Q: What is the target, and where does the binder sit on it?

A: It is an acyl carrier protein from Actinomycetes. The binder, an antibody Fv, covers a helix of mixed hydrophobic and acidic residues, along with the loop and helical stretch that follow. All the structures and binding effects here are computed rather than measured.

Q: The target sequence is: MIETTLQGQAQGTVDEAVVASVRAALAAVLKRDAATITGDTRLFDDLGLDSTSVLELLLELENEIGAEFDPDDLEQRHFETVTTLSEYVTEHVSR

The starting antibody is: VH: EVQLVQSGAEVKKPGESLKISCKGSGYDSDNIIFGWVRQMPGKGLEWMGMILDNSGAKRYSPSFQGQVTISADKSITTAYLQWSSLKASDTAMYYCARTIFFDFVLRLDPWGQGTLVTVSS VL: DIVMTQTPLSSPVTLGQPASISCRSSQSLVSGKGNNGVSWLQQRPGQPPRLLIYKASTRASGVPDRFSGSGAGTDFTLKISRVEAEDVGVYYCMQGYSHRATFGGGTKVEIK

Here is the predicted structure of the unmutated complex.
Amino acid sequence: MIETTLQGQAQGTVDEAVVASVRAALAAVLKRDAATITGDTRLFDDLGLDSTSVLELLLELENEIGAEFDPDDLEQRHFETVTTLSEYVTEHVSR
Amino acid sequence: EVQLVQSGAEVKKPGESLKISCKGSGYDSDNIIFGWVRQMPGKGLEWMGMILDNSGAKRYSPSFQGQVTISADKSITTAYLQWSSLKASDTAMYYCARTIFFDFVLRLDPWGQGTLVTVSS
Amino acid sequence: DIVMTQTPLSSPVTLGQPASISCRSSQSLVSGKGNNGVSWLQQRPGQPPRLLIYKASTRASGVPDRFSGSGAGTDFTLKISRVEAEDVGVYYCMQGYSHRATFGGGTKVEIK
């Protein structure tokens, strides 16, 4: 088994529970099948997230994870993909 | 076009429960984000929280967390504000307002007519 | 929470004269996003609040052009160019940055 070297190059710290919560929130807000949502899924281009649904997503995420986001740090770039949003959420719930 | 109509004035005694309502009509989208605002007699406005009527996802102001329950029923486009045990200090005018969120900024428009709640022994 | 501080608390004005109301936030309401997260509300006696201005300077639909808003960052101003009798009431600034709202303490405009 040669997996040790590849583990040292794993993507940044993303909590898998957070990823599950992000996928669930996106499925609920956008009325999509959660099974079709992957880490590389683009929230605007692939799922049709728009400016009016961002608040809906934020409320759903905070409810799902039981924590509040820092409004000063939150930017549109955090909503590019499932992975980027999950990374943001992971950083802000671990504080 | 969007209009919010609130339930009528209430006179209650301390310790009683209460649930007041805010119904939306003239609605242009599938979802309404309802906000609740308190105005104590002779005082200013206090934001209490908001709720998405579609999913029930909600946010409370820290000052109101645990003091009230905000809920919604999507099937009748109605939000609720609820107390399990009223206090005299809950005497106030309660407004609902539609929350509009755009580019990470919210505003409140339109507003309901208000529900006066009087709690006295 | 962001604190919104309004001045003056009371603004007695002669009919036809201008009024100016200031609002200061405890932190910038224009982040790297370029938004001004300030609304101005009017509450006439016995009535619910009404949106006048949002995004610091945009008049809401149906609001007369004698109402204007200005400012950025931490300092915002509502002006009424010529006060009319119907303008009597309390004016509130509100920040709506991100997913919370807070209000200023209000400024009572009255005719002297």
């Amino acid at each position: 088994m040669i997996e040790t070297t590849l583990q040292g190059q794993a993507q940044g710290t993303v909590d898998e529970a957070v990823v599950a919560s992000v996928r669930a929130a996106l499925a609920a807000v956008l009325k999509r099948d959660a099974a079709t949502i992957t880490g590389d899924t683009r929230l605007f281009d692939d799922l049709g997230l728009d400016s009016t649904s961002v608040l809906e997503l934020l409320l759903e995420l905070e409810n799902e994870i039981g924590a509040e986001f820092d409004p000063d740090d939150l930017e549109q770039r955090h909503f590019e993909t499932v992975t980027t949003l999950s990374e943001y959420v992971t950083e802000h719930v671990s504080r | 076009e969007v209009q919010l109509v609130q339930s009528g004035a209430e006179v209650k005694k301390p310790g009683e429960s209460l649930k007041i309502s805010c119904k939306g009509s003239g609605y242009d989208s599938d979802n309404i984000i309802f906000g609740w605002v308190r105005q104590m007699p002779g005082k200013g406005l206090e934001w209490m929280g908001m709720i998405l009527d579609n999913s029930g996802a909600k946010r409370y102001s820290p000052s109101f967390q645990g003091q009230v329950t905000i809920s919604a029923d999507k099937s009748i486009t109605t939000a609720y504000l609820q107390w399990s045990s009223l206090k005299a200090s809950d005497t106030a005018m309660y407004y609902c307002a539609r929350t509009i969120f755009f580019d990470f900024v919210l505003r409140l428009d339109p507003w309901g007519q208000g529900t006066l709640v009087t709690v006295s022994s | 929470d962001i604190v919104m501080t309004q001045t003056p608390l009371s603004s007695p004005v002669t009919l036809g004269q201008p009024a100016s109301i200031s609002c200061r936030s405890s932190q910038s309401l224009v982040s790297g996003k370029g938004n001004n997260g300030v609304s101005w509300l009017q509450q006439r006696p016995g009535q619910p609040p009404r949106l006048l201005i949002y995004k610091a300077s945009t008049r809401a639909s149906g609001v007369p052009d004698r109402f204007s808003g200005s400012g950025a960052g931490t300092d915002f101003t509502l002006k009424i160019s010529r006060v009319e009798a119907e303008d009597v009431g309390v004016y509130y600034c509100m920040q709506g940055y991100s997913h919370r709202a807070t209000f200023g303490g209000g400024t009572k405009v009255e005719i002297k």

Numbering runs sequentially along each chain. Take heavy-chain Phe104Asp + light-chain Ser98Val. Phe104 rests against target Val54, Leu74, Glu75, Gln76 and Phe79, and Ser98 against target Pro71. Relative to the parent, meaning the best design so far, would this raise or lower predicted binding?

A: Lower it, most likely. The variant cannot be placed reliably on the target. Swapping a ring for a charge in a largely hydrophobic patch is a plausible cause, though the substitutions are not separated.

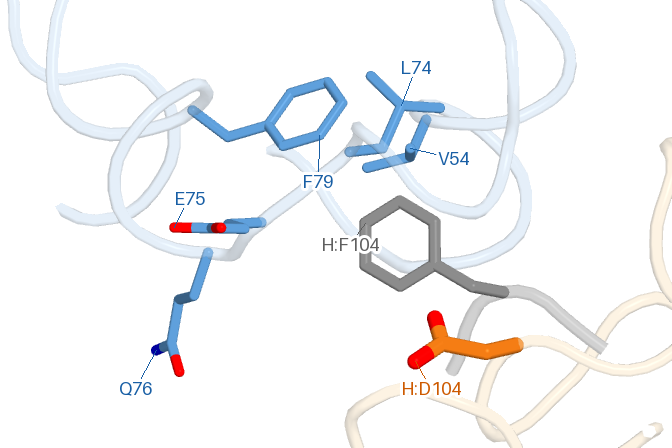
Heavy-chain Phe104Asp beside target Val54, Leu74 and Phe79, with the old side chain gray, the new one orange and target residues blue. In every panel, a dashed line is a polar contact in that particular model; the text follows the consensus of the predictions, so the two can differ.

Q: Light-chain Gln27 hydrogen-bonds to target Asp72. Following heavy-chain Phe104Gln + light-chain Gln27Leu, which replaces it and the same ring, how does the binder compare with the parent?

A: It is predicted to bind worse, again without a dependable pose. Glutamine is neutral, so losing the ring may matter in itself, but leucine also cannot supply Gln27's hydrogen bond.

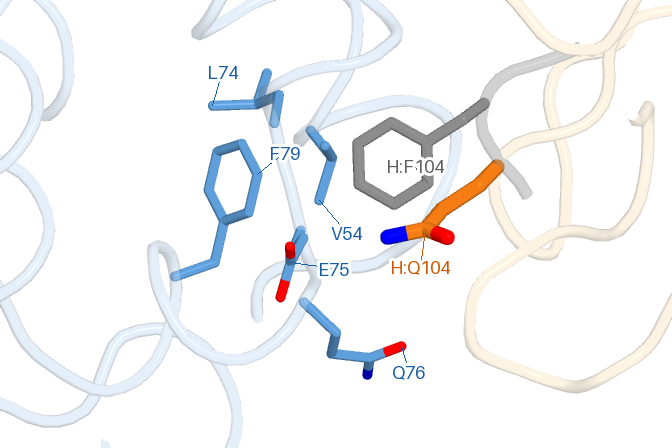
Heavy-chain Phe104Gln beside target Val54, Leu74 and Phe79.

Q: Heavy-chain Ala57 touches target Leu59. Does Ala57Thr make a weaker binder?

A: No, predicted binding is about unchanged, and the parent stays. Threonine touches the same leucine, and its hydroxyl finds no target partner. Neighboring contacts shift without apparent net benefit.

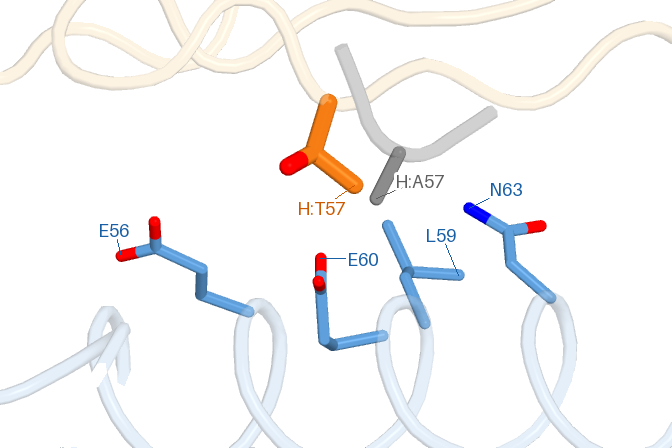
Heavy-chain Ala57Thr near target Leu59 and Glu60.

Q: Heavy-chain Phe101 lies on target Val54 and Leu55, beside Phe104's patch. Heavy-chain Phe101Trp + Phe104Arg would impair recognition: true?

A: True, recognition is predicted to suffer, and no trustworthy pose emerges. Tryptophan may be too bulky, or arginine a poor match for the patch. Every Phe104 replacement has fared worse, though always alongside another substitution.

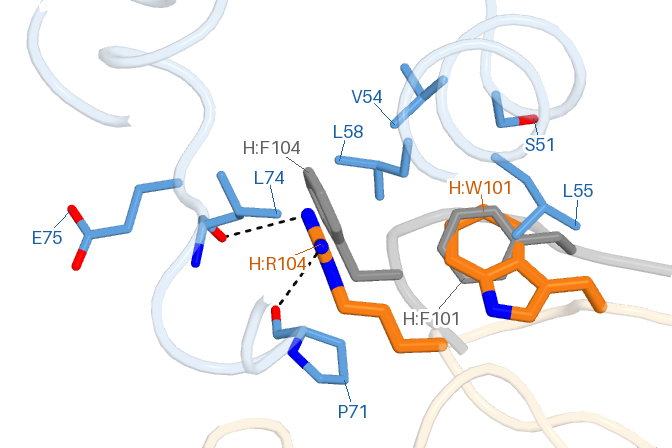
Heavy-chain Phe101Trp + Phe104Arg near target Val54, Leu55 and Leu74.

Q: Light-chain Ser31 and Lys33, in CDR-L1, make no consistent target contact. Should I expect Ser31Asn + Lys33Glu to boost binding?

A: Yes, a boost is predicted, and this becomes the parent. Asn31 meets target Pro71. Glu33 lies against target Glu75, despite their like charges, and hydrogen-bonds to the backbone of target Gln76. Between them, light-chain Gly32 gains backbone-to-backbone hydrogen bonds with target Pro71 and Asp72. Together the substitutions seem to seat one loop against the other.

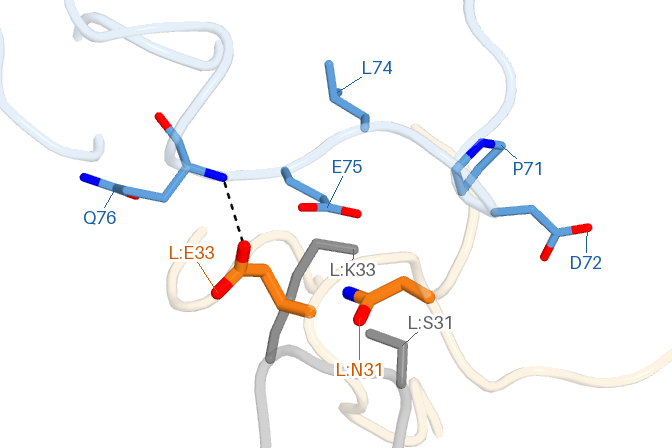
Light-chain Ser31Asn + Lys33Glu beside target Pro71, Asp72, Glu75 and Gln76.

Q: Heavy-chain Arg59 touches target Leu59 and forms salt bridges with Glu62 and Glu68, while light-chain Arg100 also pairs with Glu68. Estimate whether heavy-chain Arg59Lys + light-chain Arg100Tyr improves, impairs or maintains binding.

A: It likely maintains predicted binding, so the parent stays. Lysine keeps both bridges and the leucine contact, whereas tyrosine makes no lasting contact. One positive charge may be enough for these glutamates.

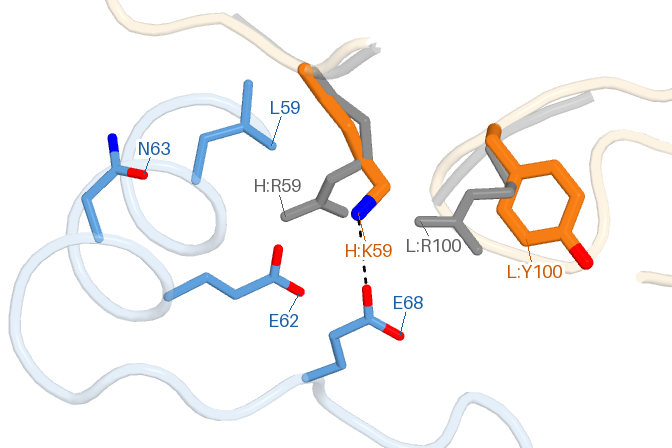
Heavy-chain Arg59Lys + light-chain Arg100Tyr near target Glu62 and Glu68.

Q: Light-chain Glu33 now contacts target Glu75 and Gln76, and Ser98 only grazes target Pro71. Would light-chain Glu33Val + Ser98Gly be expected to raise or lower binding?

A: Lower it, most likely. Val33 merely brushes Gln76, Gly98 stays marginal, and light-chain Gly32 loses its bond to Pro71. Valine's side chain cannot hydrogen-bond, which may loosen the loop, although glycine's flexibility could contribute.

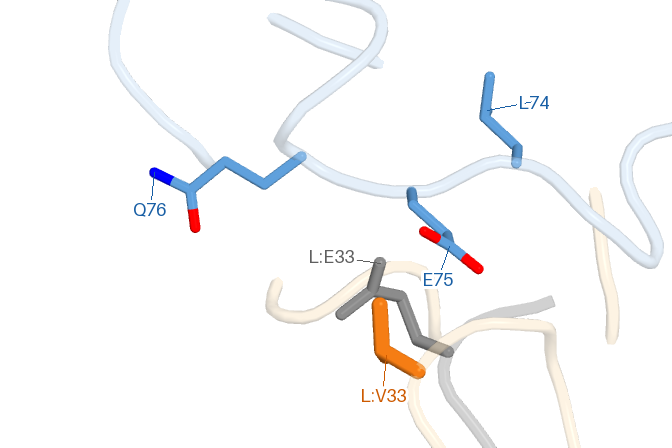
Light-chain Glu33Val beside target Leu74, Glu75 and Gln76.

Q: Heavy-chain Ser55 hydrogen-bonds to target Glu56. Light-chain Tyr97 leans on target Pro71 and bonds to Asp72. Following heavy-chain Ser55Lys + light-chain Tyr97His, how does binding compare?

A: It is predicted to be comparable, and neither is kept. Histidine reproduces tyrosine's contacts. Lysine exchanges the Glu56 bond for a salt bridge to target Glu60 and contact with Ala28, apparently an even trade.

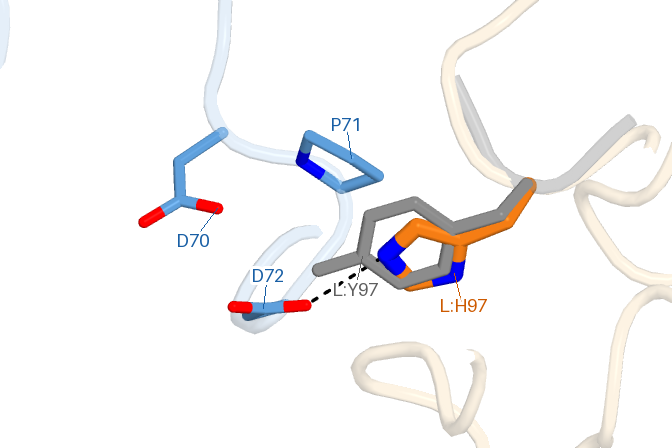
Light-chain Tyr97His beside target Asp70, Pro71 and Asp72.

Q: Heavy-chain Asn31 just reaches target Thr52 and Glu56. Does Asn31Leu weaken the binder?

A: Yes, it is predicted to be weaker. Leucine scarcely meets Glu56, and heavy-chain Phe101 loses contact with target Leu58. A nonpolar side chain may suit this polar edge poorly, but such faint contacts explain little.

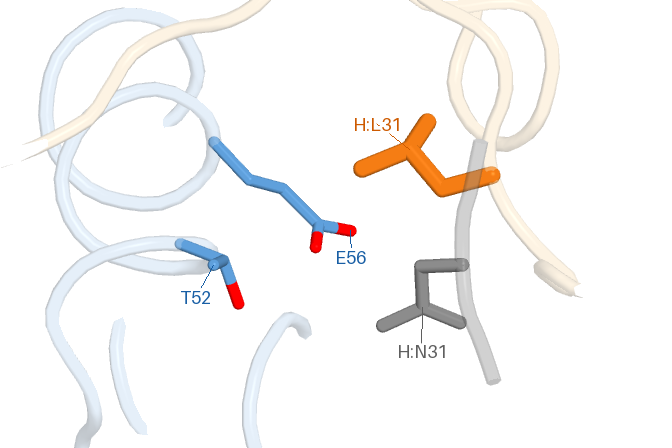
Heavy-chain Asn31Leu near target Thr52 and Glu56.

Q: Light-chain Tyr97Arg replaces the ring that meets target Pro71 and Asp72. Is it true that this would impair recognition?

A: Not true; modelled recognition holds steady, and the parent stays. Arginine bonds to the Asp72 backbone but gives up Pro71. Gains and losses elsewhere seem to balance, suggesting a tolerant position.

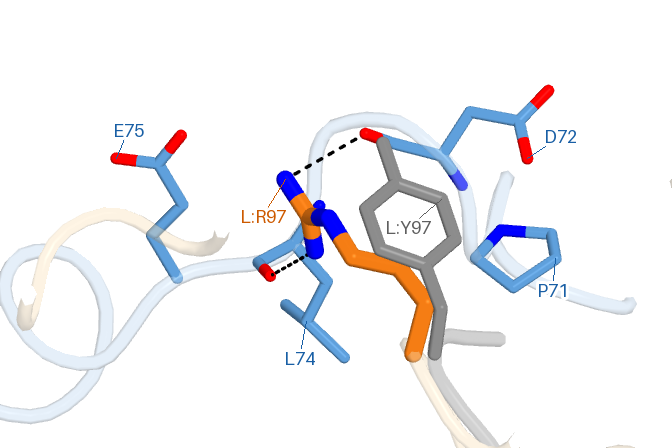
Light-chain Tyr97Arg near target Pro71 and Asp72, with the old binder overlaid on the new pose.

Q: In the current parent, heavy-chain Ala57 sits against target Glu60. Should I expect a boost from Ala57Thr here?

A: Yes, the prediction is a boost, and it is carried forward. Threonine touches target Leu59 and Glu60 and hydrogen-bonds to the latter. That bond is absent when the same substitution is made in the starting antibody, so the light-chain changes may shift the pose enough to give the hydroxyl a partner.

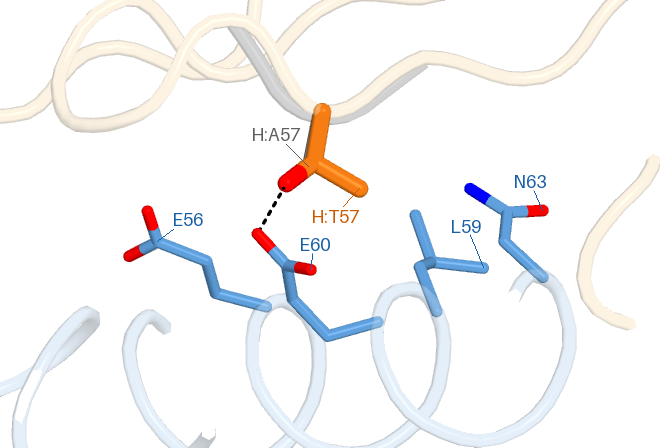
Heavy-chain Ala57Thr beside target Glu56, Leu59, Glu60 and Asn63.

Q: Heavy-chain Ile33 contacts target Thr52, and light-chain Arg100 pairs with target Glu68. Would you estimate that heavy-chain Ile33Asn + light-chain Arg100Ile improves, impairs or maintains binding?

A: It likely impairs predicted binding. Asn33 only skims target Thr52 and Leu55, and Ile100 has no stable contact. Heavy-chain Arg59 also loses its bridge to Glu68, leaving that acid without either partner. This or the thinner packing could be responsible.

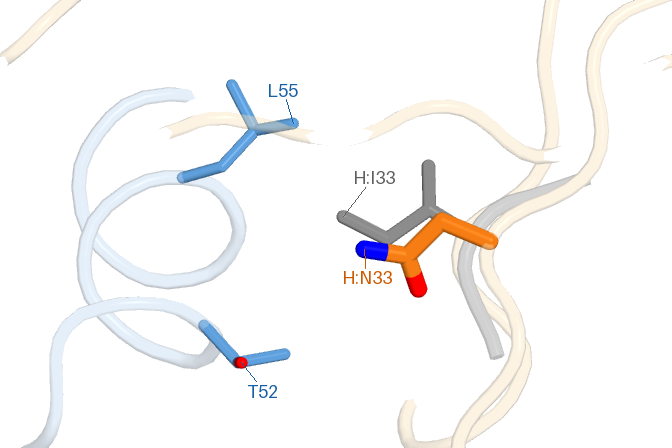
Heavy-chain Ile33Asn near target Thr52 and Leu55.

Q: Light-chain Glu33 lies along target Glu75 and Gln76, bonding to the latter's backbone. Would Glu33Val alone be expected to raise or lower binding?

A: Lower it, most likely. Valine still touches Glu75 but loses both the packing and the bond at Gln76. With the substitution isolated, those contacts appear to be worth more than relief from the like-charge repulsion.

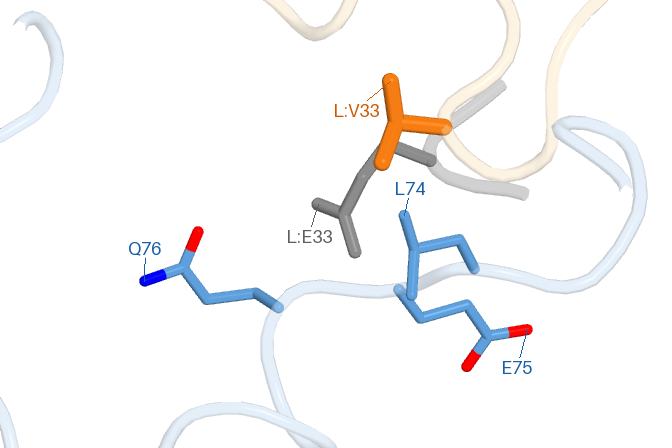
Light-chain Glu33Val near target Glu75 and Gln76.

Q: Heavy-chain Phe101 covers target Val54 and Leu55, while light-chain Ala101 has no regular target contact. After heavy-chain Phe101Tyr + light-chain Ala101Ile, how does the binder compare?

A: It is predicted to bind better and becomes the parent. Tyrosine keeps both contacts, reaches target Leu58 and hydrogen-bonds to Ser51 through its own backbone, not its hydroxyl. The ring seems better seated. Isoleucine makes no regular target contact but could help indirectly, so neither gets sole credit.

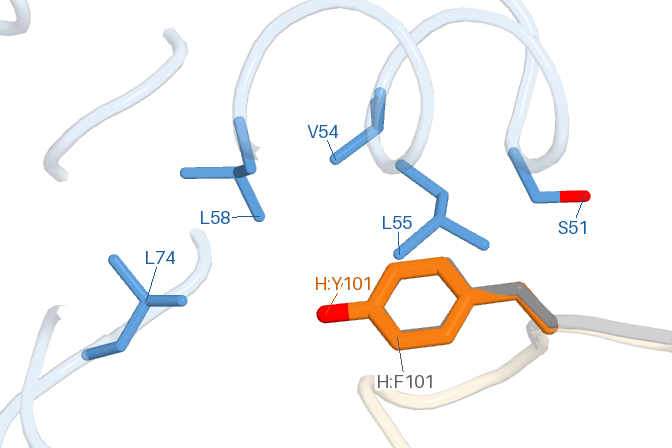
Heavy-chain Phe101Tyr beside target Ser51, Val54, Leu55 and Leu58.

Q: Heavy-chain Asn54 hydrogen-bonds to target Glu56 and the Val29 backbone. Heavy-chain Arg59 bridges target Glu62 and Glu68 and bonds to Asn63. Does Asn54Gln + Arg59Ile make a weaker binder?

A: Yes, far weaker in the prediction. Glutamine has no settled contact, and isoleucine meets only target Leu59. The longer amide probably fits badly, and isoleucine, unlike lysine, cannot form salt bridges. Both polar networks vanish together, so their shares of the loss are unknown.

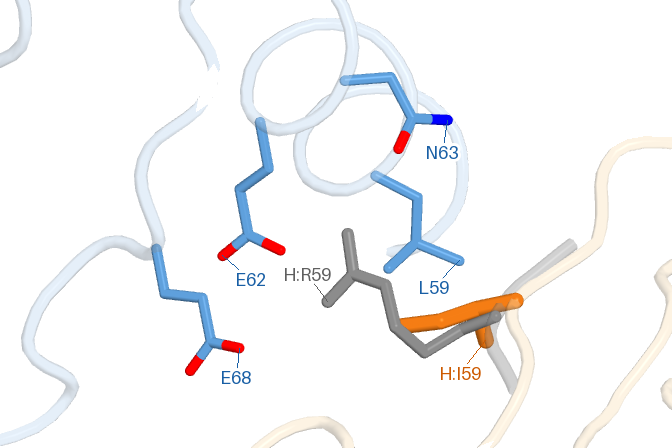
Heavy-chain Arg59Ile near target Leu59, Glu62, Asn63 and Glu68.

Q: Heavy-chain Leu106 brushes target Leu55. Light-chain His99 nestles against target Leu55, Leu58 and Leu59 and hydrogen-bonds to Glu62. Heavy-chain Leu106Gln + light-chain His99Ile would impair recognition: true?

A: True, and the predicted loss is large. Gln106 remains peripheral. Ile99 touches target Leu59 and Pro71 but loses the other leucines and Glu62, while heavy-chain Asn54 loses its hydrogen bonds. Histidine's combination of flat ring and polar nitrogen probably matters, though glutamine could also disturb CDR-H3.

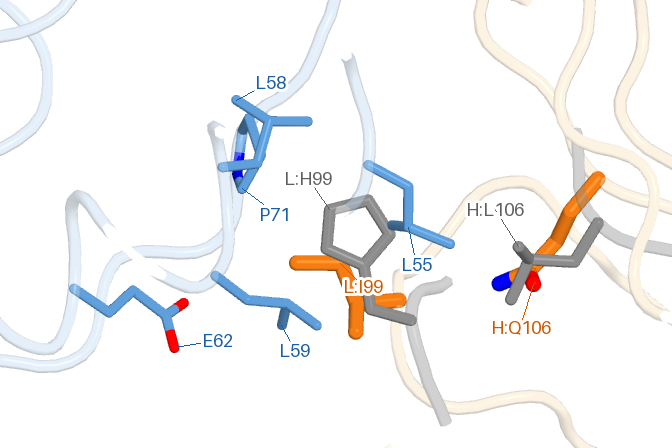
Heavy-chain Leu106Gln + light-chain His99Ile near target Leu55, Leu58, Leu59 and Glu62.

Q: Which design is best overall?

A: The one carrying heavy-chain Ala57Thr + Phe101Tyr and light-chain Ser31Asn + Lys33Glu + Ala101Ile. It is predicted to bind far better than the start, with a confidently modelled interface.

Its sequence is: VH: EVQLVQSGAEVKKPGESLKISCKGSGYDSDNIIFGWVRQMPGKGLEWMGMILDNSGTKRYSPSFQGQVTISADKSITTAYLQWSSLKASDTAMYYCARTIYFDFVLRLDPWGQGTLVTVSS VL: DIVMTQTPLSSPVTLGQPASISCRSSQSLVNGEGNNGVSWLQQRPGQPPRLLIYKASTRASGVPDRFSGSGAGTDFTLKISRVEAEDVGVYYCMQGYSHRITFGGGTKVEIK

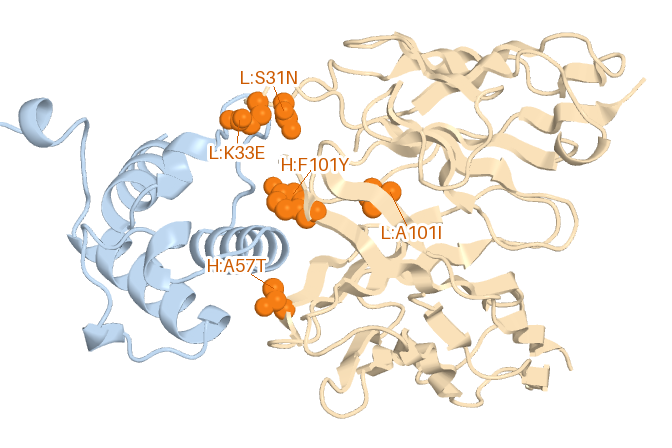
The whole final complex, with the target pale blue, the binder pale orange and side chains that differ from the start as orange spheres.

Q: What does this target want from a binder?

A: The predictions favor rings over its hydrophobic surface: heavy-chain Tyr101 on target Val54, Leu55 and Leu58, heavy-chain Phe104 by target Leu74 and Phe79, and light-chain His99 among the leucines, where it can also bond to target Glu62.

Around these, they favor partners for the acids. Short polar side chains at heavy-chain 54 and 57 hydrogen-bond to target Glu56 and Glu60, the latter depending on the surrounding design, and arginine or lysine at heavy-chain 59 pairs with target Glu62 and Glu68. Light-chain Asn31, Gly32 and Glu33 hold the target stretch from Pro71 to Gln76, largely through its backbone. Light-chain 97 and heavy-chain 55 appear more forgiving.

They disfavor valine at light-chain 33 and leucine at heavy-chain 31. On the less direct evidence of paired substitutions, they also disfavor polar or charged residues at heavy-chain 104, isoleucine at heavy-chain 59 or light-chain 99, and leaving target Glu68 without a positive partner.